# Shaping an antibody Fv against a bacterial ABM domain

Our target, an ABM domain-containing protein from Pseudomonadota: MTAMNVVHMRVKPGKEDDYVRLHQEMDIRSMPGGRNFWLIRSGERSFVVVGEWDSLEAMANARPAMVANLDKLRPLLEDLGGGRGLTEPWSGEVSLHVKP

Our starting antibody Fv: VH: QVQLQESGPGLVKPSETLSLTCTVSGGSISSGGLLWGWIRQPPGKGLEWIGSIKDGGKTYYNPSLKSRVTISVDTSKNQFSLKMNSMTAADTAVYYCARSGDPKKKKKKYKNLDYFEYWGQGTLVTVSS VL: QSALTQPPSVSGAPGQRVAISCTGSSAKVFAGSAVHWYQQLPRTAPKLLIYGIKHRPSGVPDRFSGSQSGTSASLVITGLQPEDEADYFCQSPLGFENIEVFGTGTKVTVL

This is the structural model for those sequences.
């Protein structure tokens, strides 16, 4: 069953272009079971990463690679506040997919 | 088969430093790719992860304990260790060492290091004056 | 408080089905990660029961099964046996932090 992860991050002032460049350099094709990946710019310094996976297990198995990639980004990120740290993630199986 | 054994004092005075060692047999810490952890359990209570170490020395700590915990590895003795400063009565617990799953095992479909496959027997540490 | 909450106890008669929930306190729980489960018999070390959501190590009977959905996970025991009377703990990393979290624990009583 298709699974997705969604990760919100806020970038330090002036680091937005560096953040996008680091994502462009990442080798996401090496993640077995990954389908599509998007970087959404949801505000001046606000970004949302969306990953689509073959299954929850495929996503979980990719965690070491995802954390390694995130470690490269951490110096560019600002704390989200309220105890959230540098990232605010959601993950789950797709319960409904409506195809036009 | 990999075996783990905790060793160290069973009694520690308040404010002193706890020092525990986990001796690994039936396998080698230096063979690499594994995560080695310390977990504790106060009597009659649940499990609390203290921290973990990779064979290259990278450490990961429970944020609530990080300021007073150090985990280290000695590959020549095939051991890894826990030091915890400023012990209090609340730190009285059974202390376990543990090893992660092995991602190099080809039959396993789950290949991460984020679970504990082998555990020591545990050692009770009492903090009392 | 732990980021993973379990009911303090569940009970069932031999042969019955019991389920143990493991519920996260925030969206970070199980985000990009998998639940694992441990059985702890009285006065013994925890033993790995389920890893990677649903996989059983060698020697764990197939009456134990695991699942994960959103910020919740479940361990199900079918055909409950007297030897299943133990404490059960879930465990997972917290979000994309390198932090491991154990659930609050559930005592299973066989009536």
């Amino acid at each position: 069953m298709t699974a997705m992860n969604v990760v919100h991050m806020r970038v330090k002032p002036g680091k937005e272009d560096d953040y996008v460049r680091l994502h462009q350099e990442m080798d996401i094709r090496s993640m077995p079971g990954g389908r599509n990946f998007w970087l959404i710019r949801s505000g001046e310094r606000s970004f949302v990463v969306v990953g689509e996976w073959d299954s929850l297990e495929a996503m979980a198995n990719a965690r070491p690679a995802m954390v390694a990639n995130l470690d490269k980004l951490r110096p560019l990120l600002e704390d989200l506040g309220g105890g959230r740290g540098l990232t605010e993630p959601w993950s789950g199986e797709v319960s409904l997919h409506v195809k036009p | 088969q990999v075996q783990l054994q905790e060793s160290g004092p069973g009694l520690v005075k308040p404010s002193e430093t706890l020092s525990l060692t986990c001796t690994v047999s039936g396998g080698s810490i230096s063979s690499g790719g594994l995560l080695w952890g310390w977990i504790r359990q106060p009597p009659g209570k649940g499990l609390e992860w203290i921290g973990s170490i990779k064979d290259g020395g990278k450490t990961y700590y429970n944020p609530s304990l990080k300021s007073r915990v150090t985990i280290s590895v000695d590959t020549s003795k095939n051991q890894f260790s826990l030091k915890m400063n400023s012990m209090t009565a609340a730190d009285t617990a059974v202390y376990y060492c543990a090893r992660s799953g092995d991602p190099k095992k080809k039959k396993k479909k789950y290949k991460n290091l984020d679970y504990f496959e082998y555990w020591g027997q545990g050692t009770l540490v009492t903090v009392s004056s | 408080q732990s980021a993973l909450t379990q009911p303090p106890s569940v009970s069932g008669a031999p042969g019955q089905r019991v389920a143990i929930s493991c519920t996260g306190s925030s969206a970070k729980v199980f985000a990009g990660s998998a639940v694992h489960w441990y059985q702890q018999l009285p006065r013994t070390a925890p033993k790995l029961l389920i890893y990677g959501i649903k996989h059983r190590p060698s020697g764990v009977p197939d009456r134990f099964s695991g699942s994960q959905s959103g910020t919740s996970a479940s361990l199900v025991i079918t055909g409950l046996q007297p030897e299943d009377e133990a404490d059960y703990f879930c465990q997972s990393p917290l979000g994309f932090e390198n932090i491991e979290v154990f659930g609050t624990g559930t005592k299973v009583t066989v009536l």

The site combined a helical stretch, from Leu56 to Arg74, with strand residues including Val7, Pro89, Trp90 and Ser91. Every structure and binding outcome here came from computation, and none was measured.

HC and LC mark the antibody's heavy and light chains, numbered sequentially along each; unmarked residues are the target's. Each candidate was compared with its parent, the best design so far, and only improvements were carried forward.

## 1. LC Ser33→Arg and LC Gly95→Glu

We began around Arg63, which lay against LC Ser33 and made a backbone hydrogen bond with LC Gly95. Binding-wise, this candidate was predicted to be severely impaired. It could not be placed reliably on the target, so we can only suspect that long, charged side chains crowded these small positions.

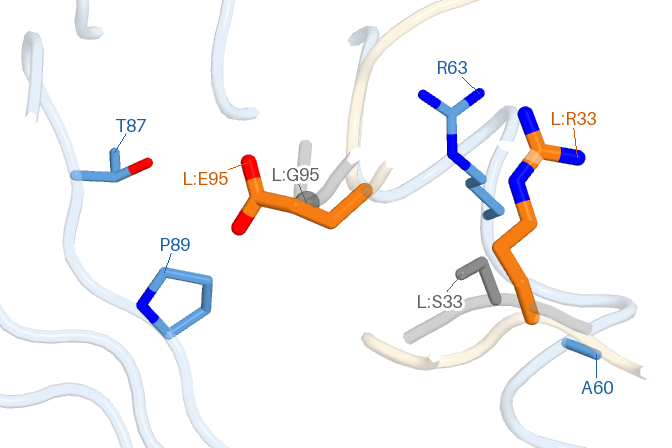
LC Ser33→Arg and LC Gly95→Glu near Arg63 and Pro89, with old side chains gray, new ones orange and target residues blue. In every panel, a dashed line is a polar contact in that particular model; the text counts only contacts that most of the models share.

## 2. LC Lys28→Leu and LC Glu97→Trp

LC Lys28 touched Pro89 and hydrogen-bonded to the Arg84 backbone, while LC Glu97 made a backbone hydrogen bond with Arg63. The predicted interaction with the target suffered. LC Trp97 kept its bond and leaned against Arg74, but LC Leu28, with no side-chain donor, held only Pro89. Losing polar groups near these arginines may have been the cost.

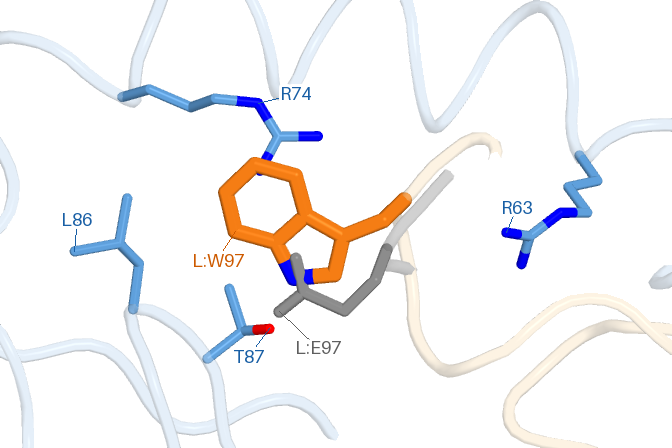
LC Glu97→Trp beside Arg63 and Arg74.

## 3. LC Gly32→Ala and LC Pro93→Leu

LC Gly32 made a backbone hydrogen bond with Ser91, and LC Pro93 rested against Arg63. Introduced into the parent, these substitutions produced a predicted gain in binding, and both were kept. LC Ala32 retained the bond and reached Met59, while LC Leu93 stayed against Arg63, whose backbone-mediated bond to LC Glu97 gave way to one with LC Ala31. The added methyl plausibly filled a nonpolar gap, though either substitution could have contributed.

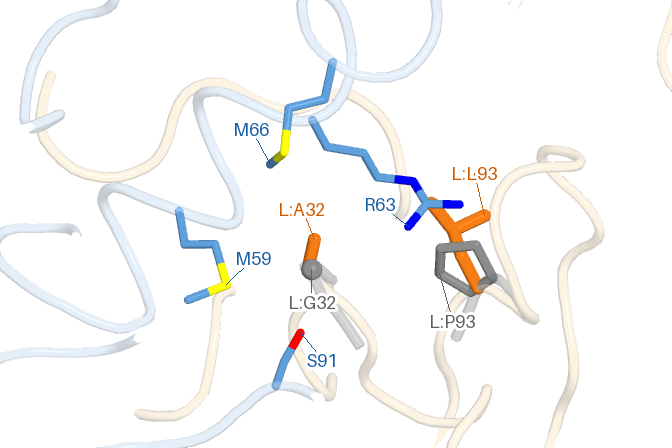
LC Gly32→Ala and LC Pro93→Leu among Met59, Arg63, Met66 and Ser91.

## 4. LC Ala27→Leu and LC His55→Lys

LC Ala27 sat against Trp90, and LC His55 touched and hydrogen-bonded to Glu57. Modelled binding was impaired. LC Leu27 still met Trp90, but LC Lys55 made no lasting contact, despite a charge complementary to Glu57. Perhaps the compact histidine ring positioned a donor better than a flexible lysine could.

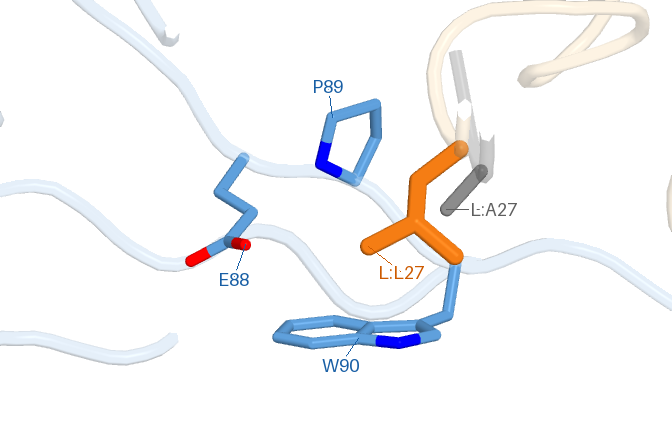
LC Ala27→Leu beside Pro89 and Trp90.

## 5. HC Tyr110→Leu and LC Ala32→Ser

In this parent, HC Tyr110 lay against Glu57 and made a backbone hydrogen bond with it; LC Ala32 touched Met59 and bonded to Ser91. The computed interaction suffered. LC Ser32 added a hydrogen bond to Asn5 and contact with Met66, but HC Leu110 only grazed Asn61. HC Lys111 and HC Asn112 also lost their bonds to Asn61 and Ala60, suggesting that the heavy-chain loop had loosened.

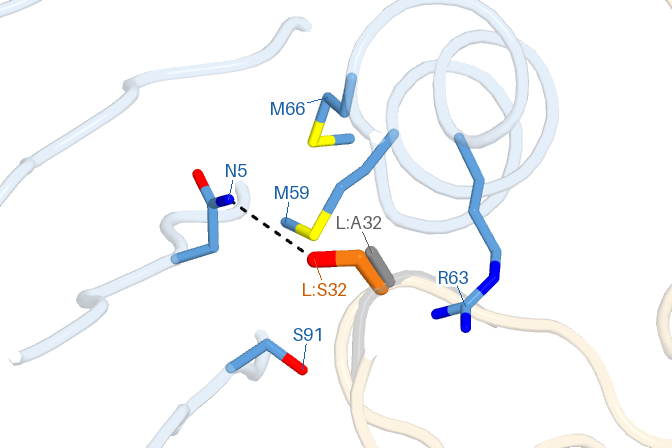
LC Ala32→Ser among Asn5, Met59, Met66 and Ser91.

## 6. HC Leu113→Arg and LC Glu97→Asp

HC Leu113 had no persistent target contact, and LC Glu97 by now formed a salt bridge with Arg74. Together, the substitutions produced a predicted gain in binding and passed into the new parent. LC Asp97 kept the bridge, and HC Arg113 stayed clear of the target. A shorter acid might pay less for holding still, but the contacts did not explain the gain.

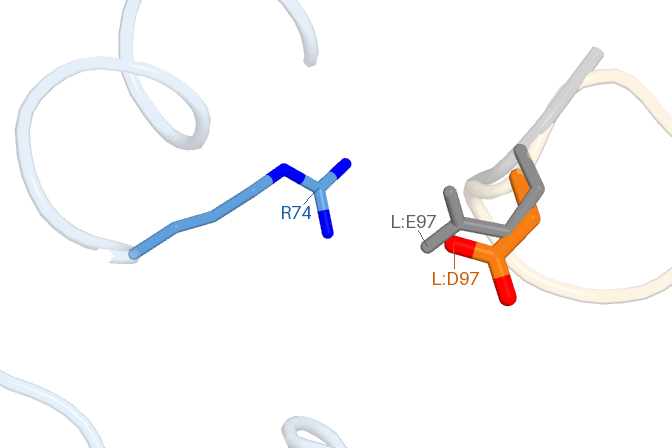
LC Glu97→Asp beside Arg74.

## 7. HC Tyr110→Phe and LC Ser33→Thr

HC Tyr110 had its backbone hydrogen bond with Glu57, while LC Ser33 brushed Ala60 and Arg63. In binding terms, the candidate was predicted to be impaired. HC Phe110 traded that bond for contact with Ala60 and Asn61. LC Thr33 pressed against Arg63, and LC Ala32 lost a contact it had developed with Met66, so branching may have nudged that loop.

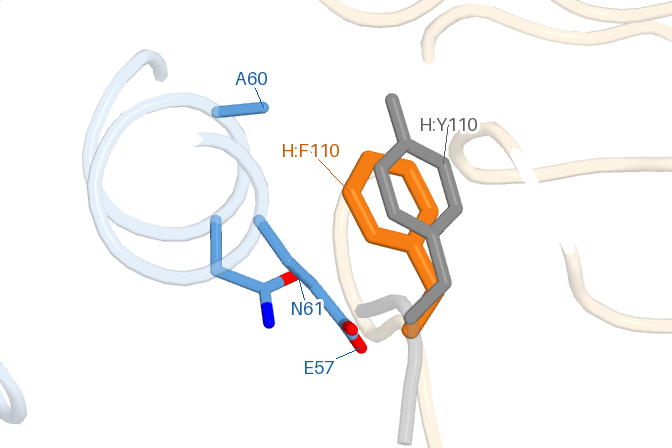
HC Tyr110→Phe near Glu57, Ala60 and Asn61.

## 8. HC Lys111→Arg and LC Ala32→Ser

HC Lys111 touched Asn61 and made a backbone hydrogen bond with it; LC Ala32 met Met59, Met66 and Ser91. The interaction was expected to suffer. HC Arg111 kept only the bond, and HC Tyr110 lost its bond to Glu57. LC Ser32 again reached Asn5, again without a net benefit. A hydroxyl between methionines may not repay the cost of shedding water, although serine was never tested alone.

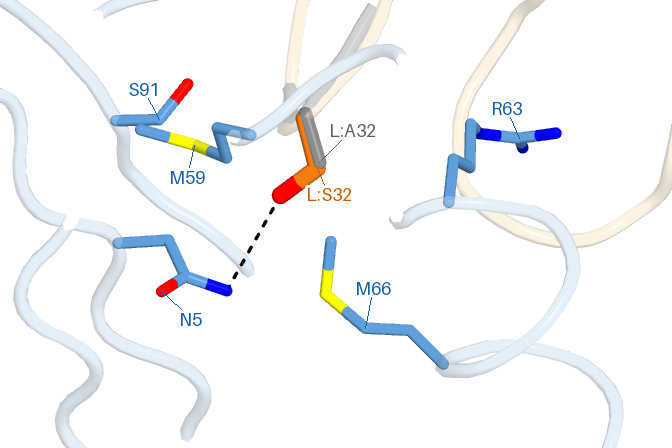
LC Ala32→Ser with Asn5, Met59, Arg63 and Met66.

## 9. LC Phe30→Ile and LC Gly52→Ala

Both positions were peripheral, LC Phe30 skimming Ser91 and LC Gly52 skimming Glu57. In the parent's background, the pair produced a large predicted loss in binding. The replacements stayed peripheral, but LC Ala32 lost Met66 and HC Tyr110 lost its Glu57 bond. Direct contacts explained little; the original residues may have supported the loops' shapes.

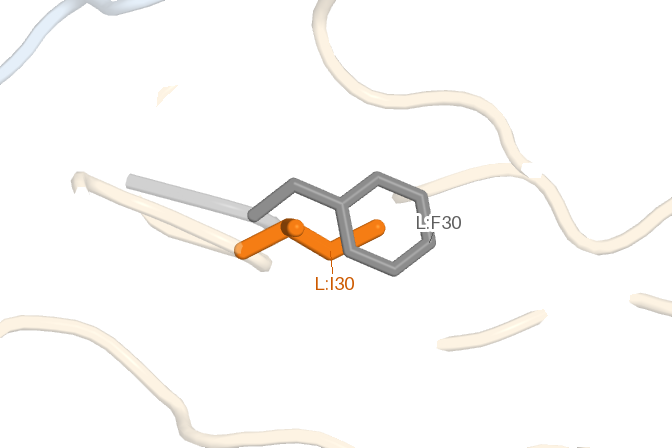
LC Phe30→Ile, with no target residue close enough to draw.

## 10. HC Gly57→Glu and LC Asn98→Tyr

HC Gly57 made no stable contact with the target, and LC Asn98 only brushed Arg63. Binding-wise, the model called this candidate improved, and it became the parent. Neither new side chain engaged the target steadily, and the bond between HC Tyr110 and Glu57 disappeared. The contacts left this gain unexplained.

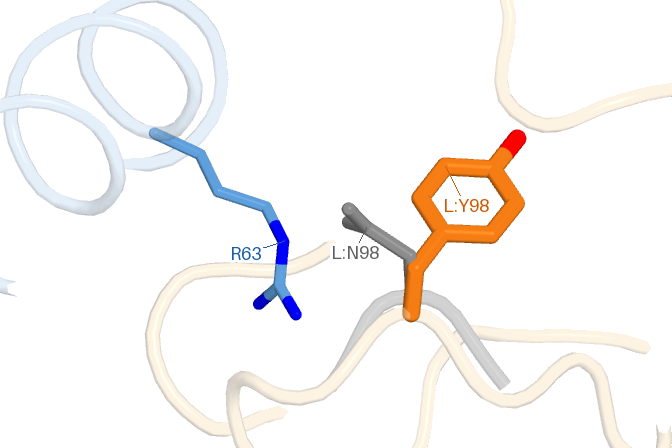
LC Asn98→Tyr near Arg63.

## 11. HC Tyr110→Trp and LC Ala34→Val

HC Tyr110 now only skimmed Glu57, Ala60 and Asn61, and LC Ala34 lightly touched Ala60. The predicted interaction suffered badly. HC Trp110 settled against Glu57 and Ala60, and LC Val34 against Ala60, but HC Lys111 lost its close fit with Asn61 and LC Ala32 lost Met66. Extra bulk against the helix may have displaced more useful contacts.

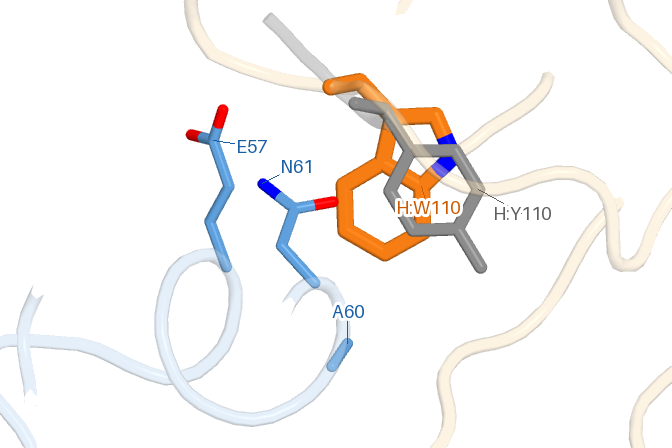
HC Tyr110→Trp near Glu57, Ala60 and Asn61.

## 12. LC Ser33→Asp and LC Phe96→Tyr

LC Ser33 rested against Arg63. LC Phe96 nestled among Val7, Val67, Leu70 and Pro89, with a backbone hydrogen bond to Arg74. These substitutions produced a large loss in computed binding. LC Asp33 touched Arg63 without forming a salt bridge, while LC Tyr96 bonded to Asn5 and exchanged Val67 for Met66. Burying a carboxylate or a hydroxyl probably cost more than the new bond returned.

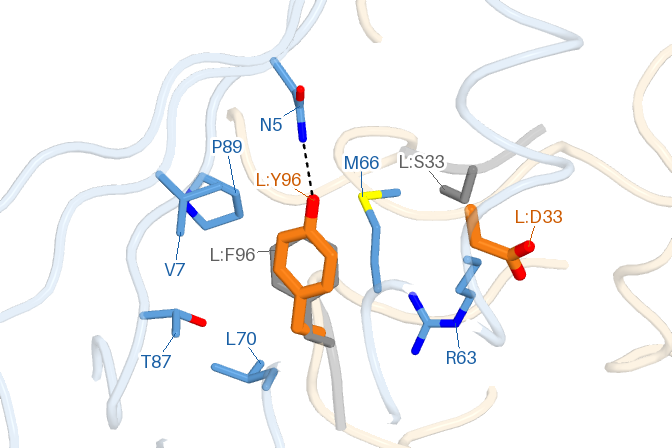
LC Ser33→Asp and LC Phe96→Tyr with Asn5, Val7, Arg63 and Leu70.

## 13. HC Tyr110→Asn and LC Ala32→Phe

HC Tyr110 brushed the helix, and LC Ala32 met both methionines and bonded to Ser91. Predicted binding was sharply impaired. HC Asn110 scarcely reached Asn61. LC Phe32 contacted Asn5, Trp53, Met59, Arg63 and Met66, yet lost the Ser91 bond, while LC Phe96 lost its bond to Arg74. The ring was probably too large to leave the backbone seated.

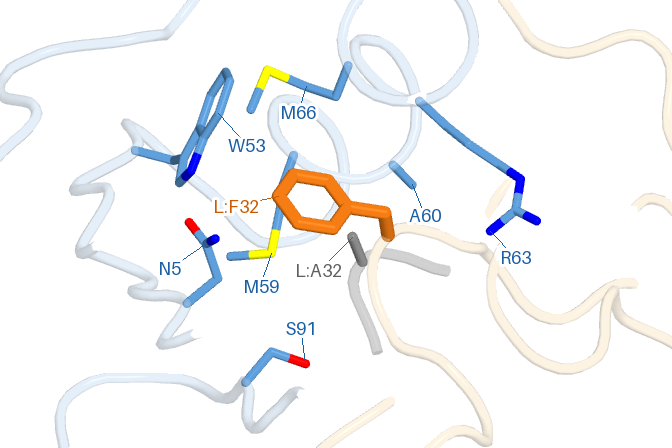
LC Ala32→Phe among Asn5, Trp53, Met59, Met66 and Ser91.

## 14. HC Asn112→His and LC Ala31→Leu

HC Asn112 hydrogen-bonded to the Ala60 backbone and touched Pro64; LC Ala31 touched Pro89 and made a backbone hydrogen bond with Arg63. The modelled interaction suffered greatly. HC His112 held only Pro64. LC Leu31 added Trp90, but LC Ala27 lost that residue and LC Lys28 lost Arg84. Both the missing Ala60 bond and a shifted light-chain loop were plausible causes.

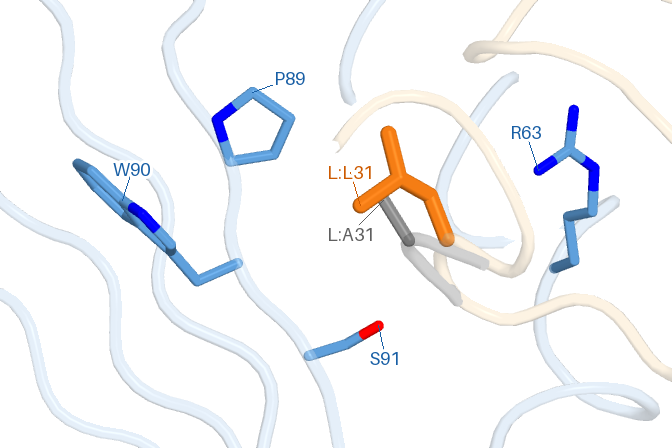
LC Ala31→Leu beside Arg63, Pro89 and Trp90.

## 15. HC Tyr110→Arg and HC Lys111→Ser

HC Tyr110 skimmed the helix, while HC Lys111 lay against Asn61 and made a backbone hydrogen bond with it. Introduced into the parent, the pair caused a steep predicted loss in binding. Both replacements only grazed the target, and that bond was gone. Since a backbone bond needs no particular side chain, the loop had probably moved.

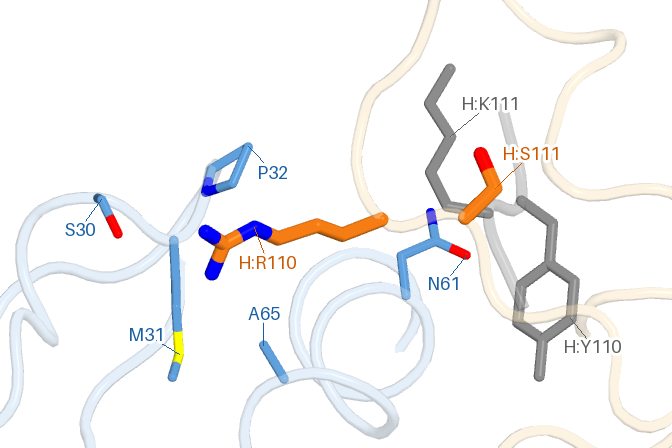
HC Tyr110→Arg and HC Lys111→Ser near Met31, Pro32, Asn61 and Ala65, with the old binder laid onto the new pose.

## 16. HC Tyr110→Phe and LC Phe96→Ala

HC Tyr110 touched the helix lightly, whereas LC Phe96 filled the nonpolar pocket around Val7 and Leu70. As for binding, the candidate was predicted to be greatly impaired. HC Phe110 gained contact with Glu57 and Asn61 and a backbone bond to Glu57. LC Ala96, however, hardly reached the pocket walls and lost the Arg74 bond, making an emptied pocket the likeliest cause.

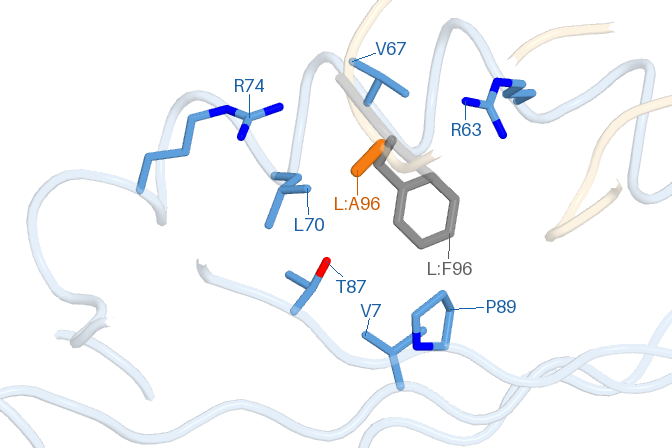
LC Phe96→Ala among Val7, Val67, Leu70, Arg74 and Pro89.

## 17. HC Asn112→Phe and LC Phe30→Met

HC Asn112 held the Ala60 backbone and Pro64, and LC Phe30 brushed Ser91. The computed interaction suffered heavily. HC Phe112 lost both contacts, and LC Met30 remained marginal. Like histidine, phenylalanine apparently could not replace the small amide, though disturbed loop support at LC position 30 may also have mattered.

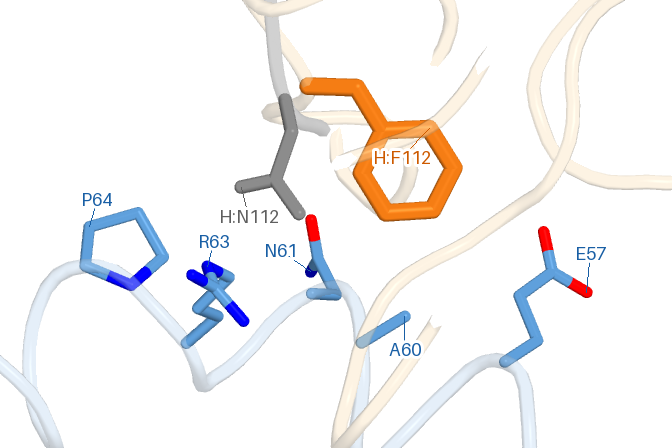
HC Asn112→Phe near Ala60, Asn61 and Pro64.

## 18. LC Ala27→Trp and LC Phe96→Asp

LC Ala27 rested against Trp90, and LC Phe96 occupied its pocket. The substitutions produced a large predicted loss in binding. LC Trp27 left Trp90 for Arg84, Glu88 and Pro89. LC Asp96 kept Leu70 and the Arg74 bond and hydrogen-bonded to Thr87, but gave up Val7, Val67 and Pro89. A small, charged group was probably a poor match for those greasy walls.

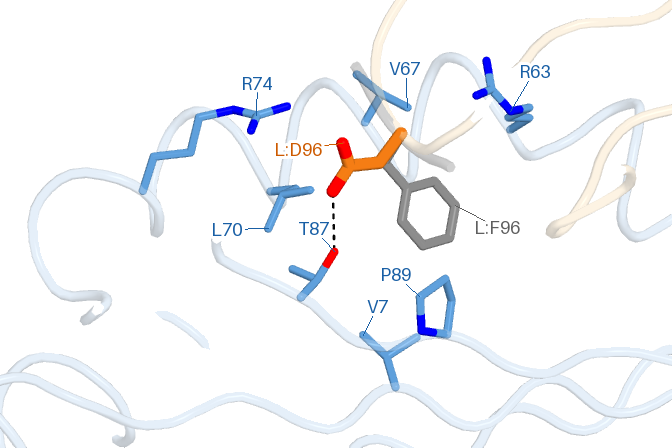
LC Phe96→Asp among Val7, Leu70, Arg74 and Thr87.

## What this target wanted

The best design overall was candidate 10: VH: QVQLQESGPGLVKPSETLSLTCTVSGGSISSGGLLWGWIRQPPGKGLEWIGSIKDGEKTYYNPSLKSRVTISVDTSKNQFSLKMNSMTAADTAVYYCARSGDPKKKKKKYKNRDYFEYWGQGTLVTVSS VL: QSALTQPPSVSGAPGQRVAISCTGSSAKVFAASAVHWYQQLPRTAPKLLIYGIKHRPSGVPDRFSGSQSGTSASLVITGLQPEDEADYFCQSLLGFDYIEVFGTGTKVTVL

It carried HC Gly57→Glu, HC Leu113→Arg, LC Gly32→Ala, LC Pro93→Leu, LC Glu97→Asp and LC Asn98→Tyr. Its interface was confidently modelled, and its predicted binding was far better than at the start.

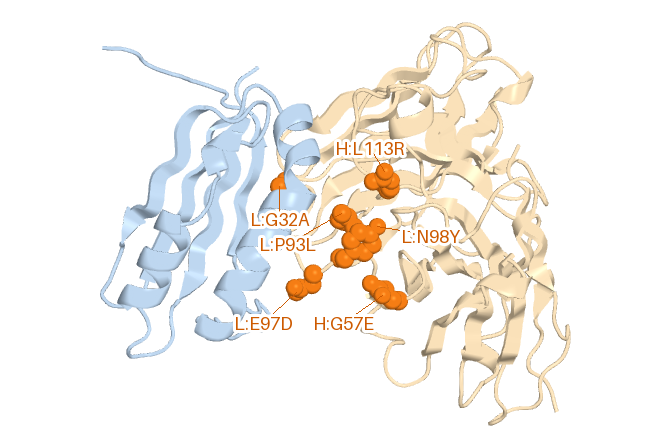
The final complex, with the target pale blue, the binder pale orange and side chains that differ from the start as orange spheres.

Because substitutions came in pairs, our preferences at single positions remain inferences. The predictions favored phenylalanine at LC 96, filling the pocket of Val7, Val67, Leu70 and Pro89, with aspartate at LC 97 to meet Arg74. They favored alanine at LC 32, against Met59 and Met66 with its backbone bonded to Ser91, and small residues at LC 27, 31, 33, 34 and 95. LC Leu93 supplied nonpolar contact with Arg63.

Around that core, they favored well-placed polar partners: LC Lys28 for the Arg84 backbone, LC His55 for Glu57, HC Asn112 for the Ala60 backbone, and HC Lys109 and HC Lys111 for backbone bonds with Asn61. HC Tyr110 and LC Phe30 seemed worth keeping despite their light contact, since no candidate replacing them improved.

The predictions argued against bulk at the small positions, against shrinking LC Phe96 or making it polar, and against trading established backbone hydrogen bonds for a larger area of contact.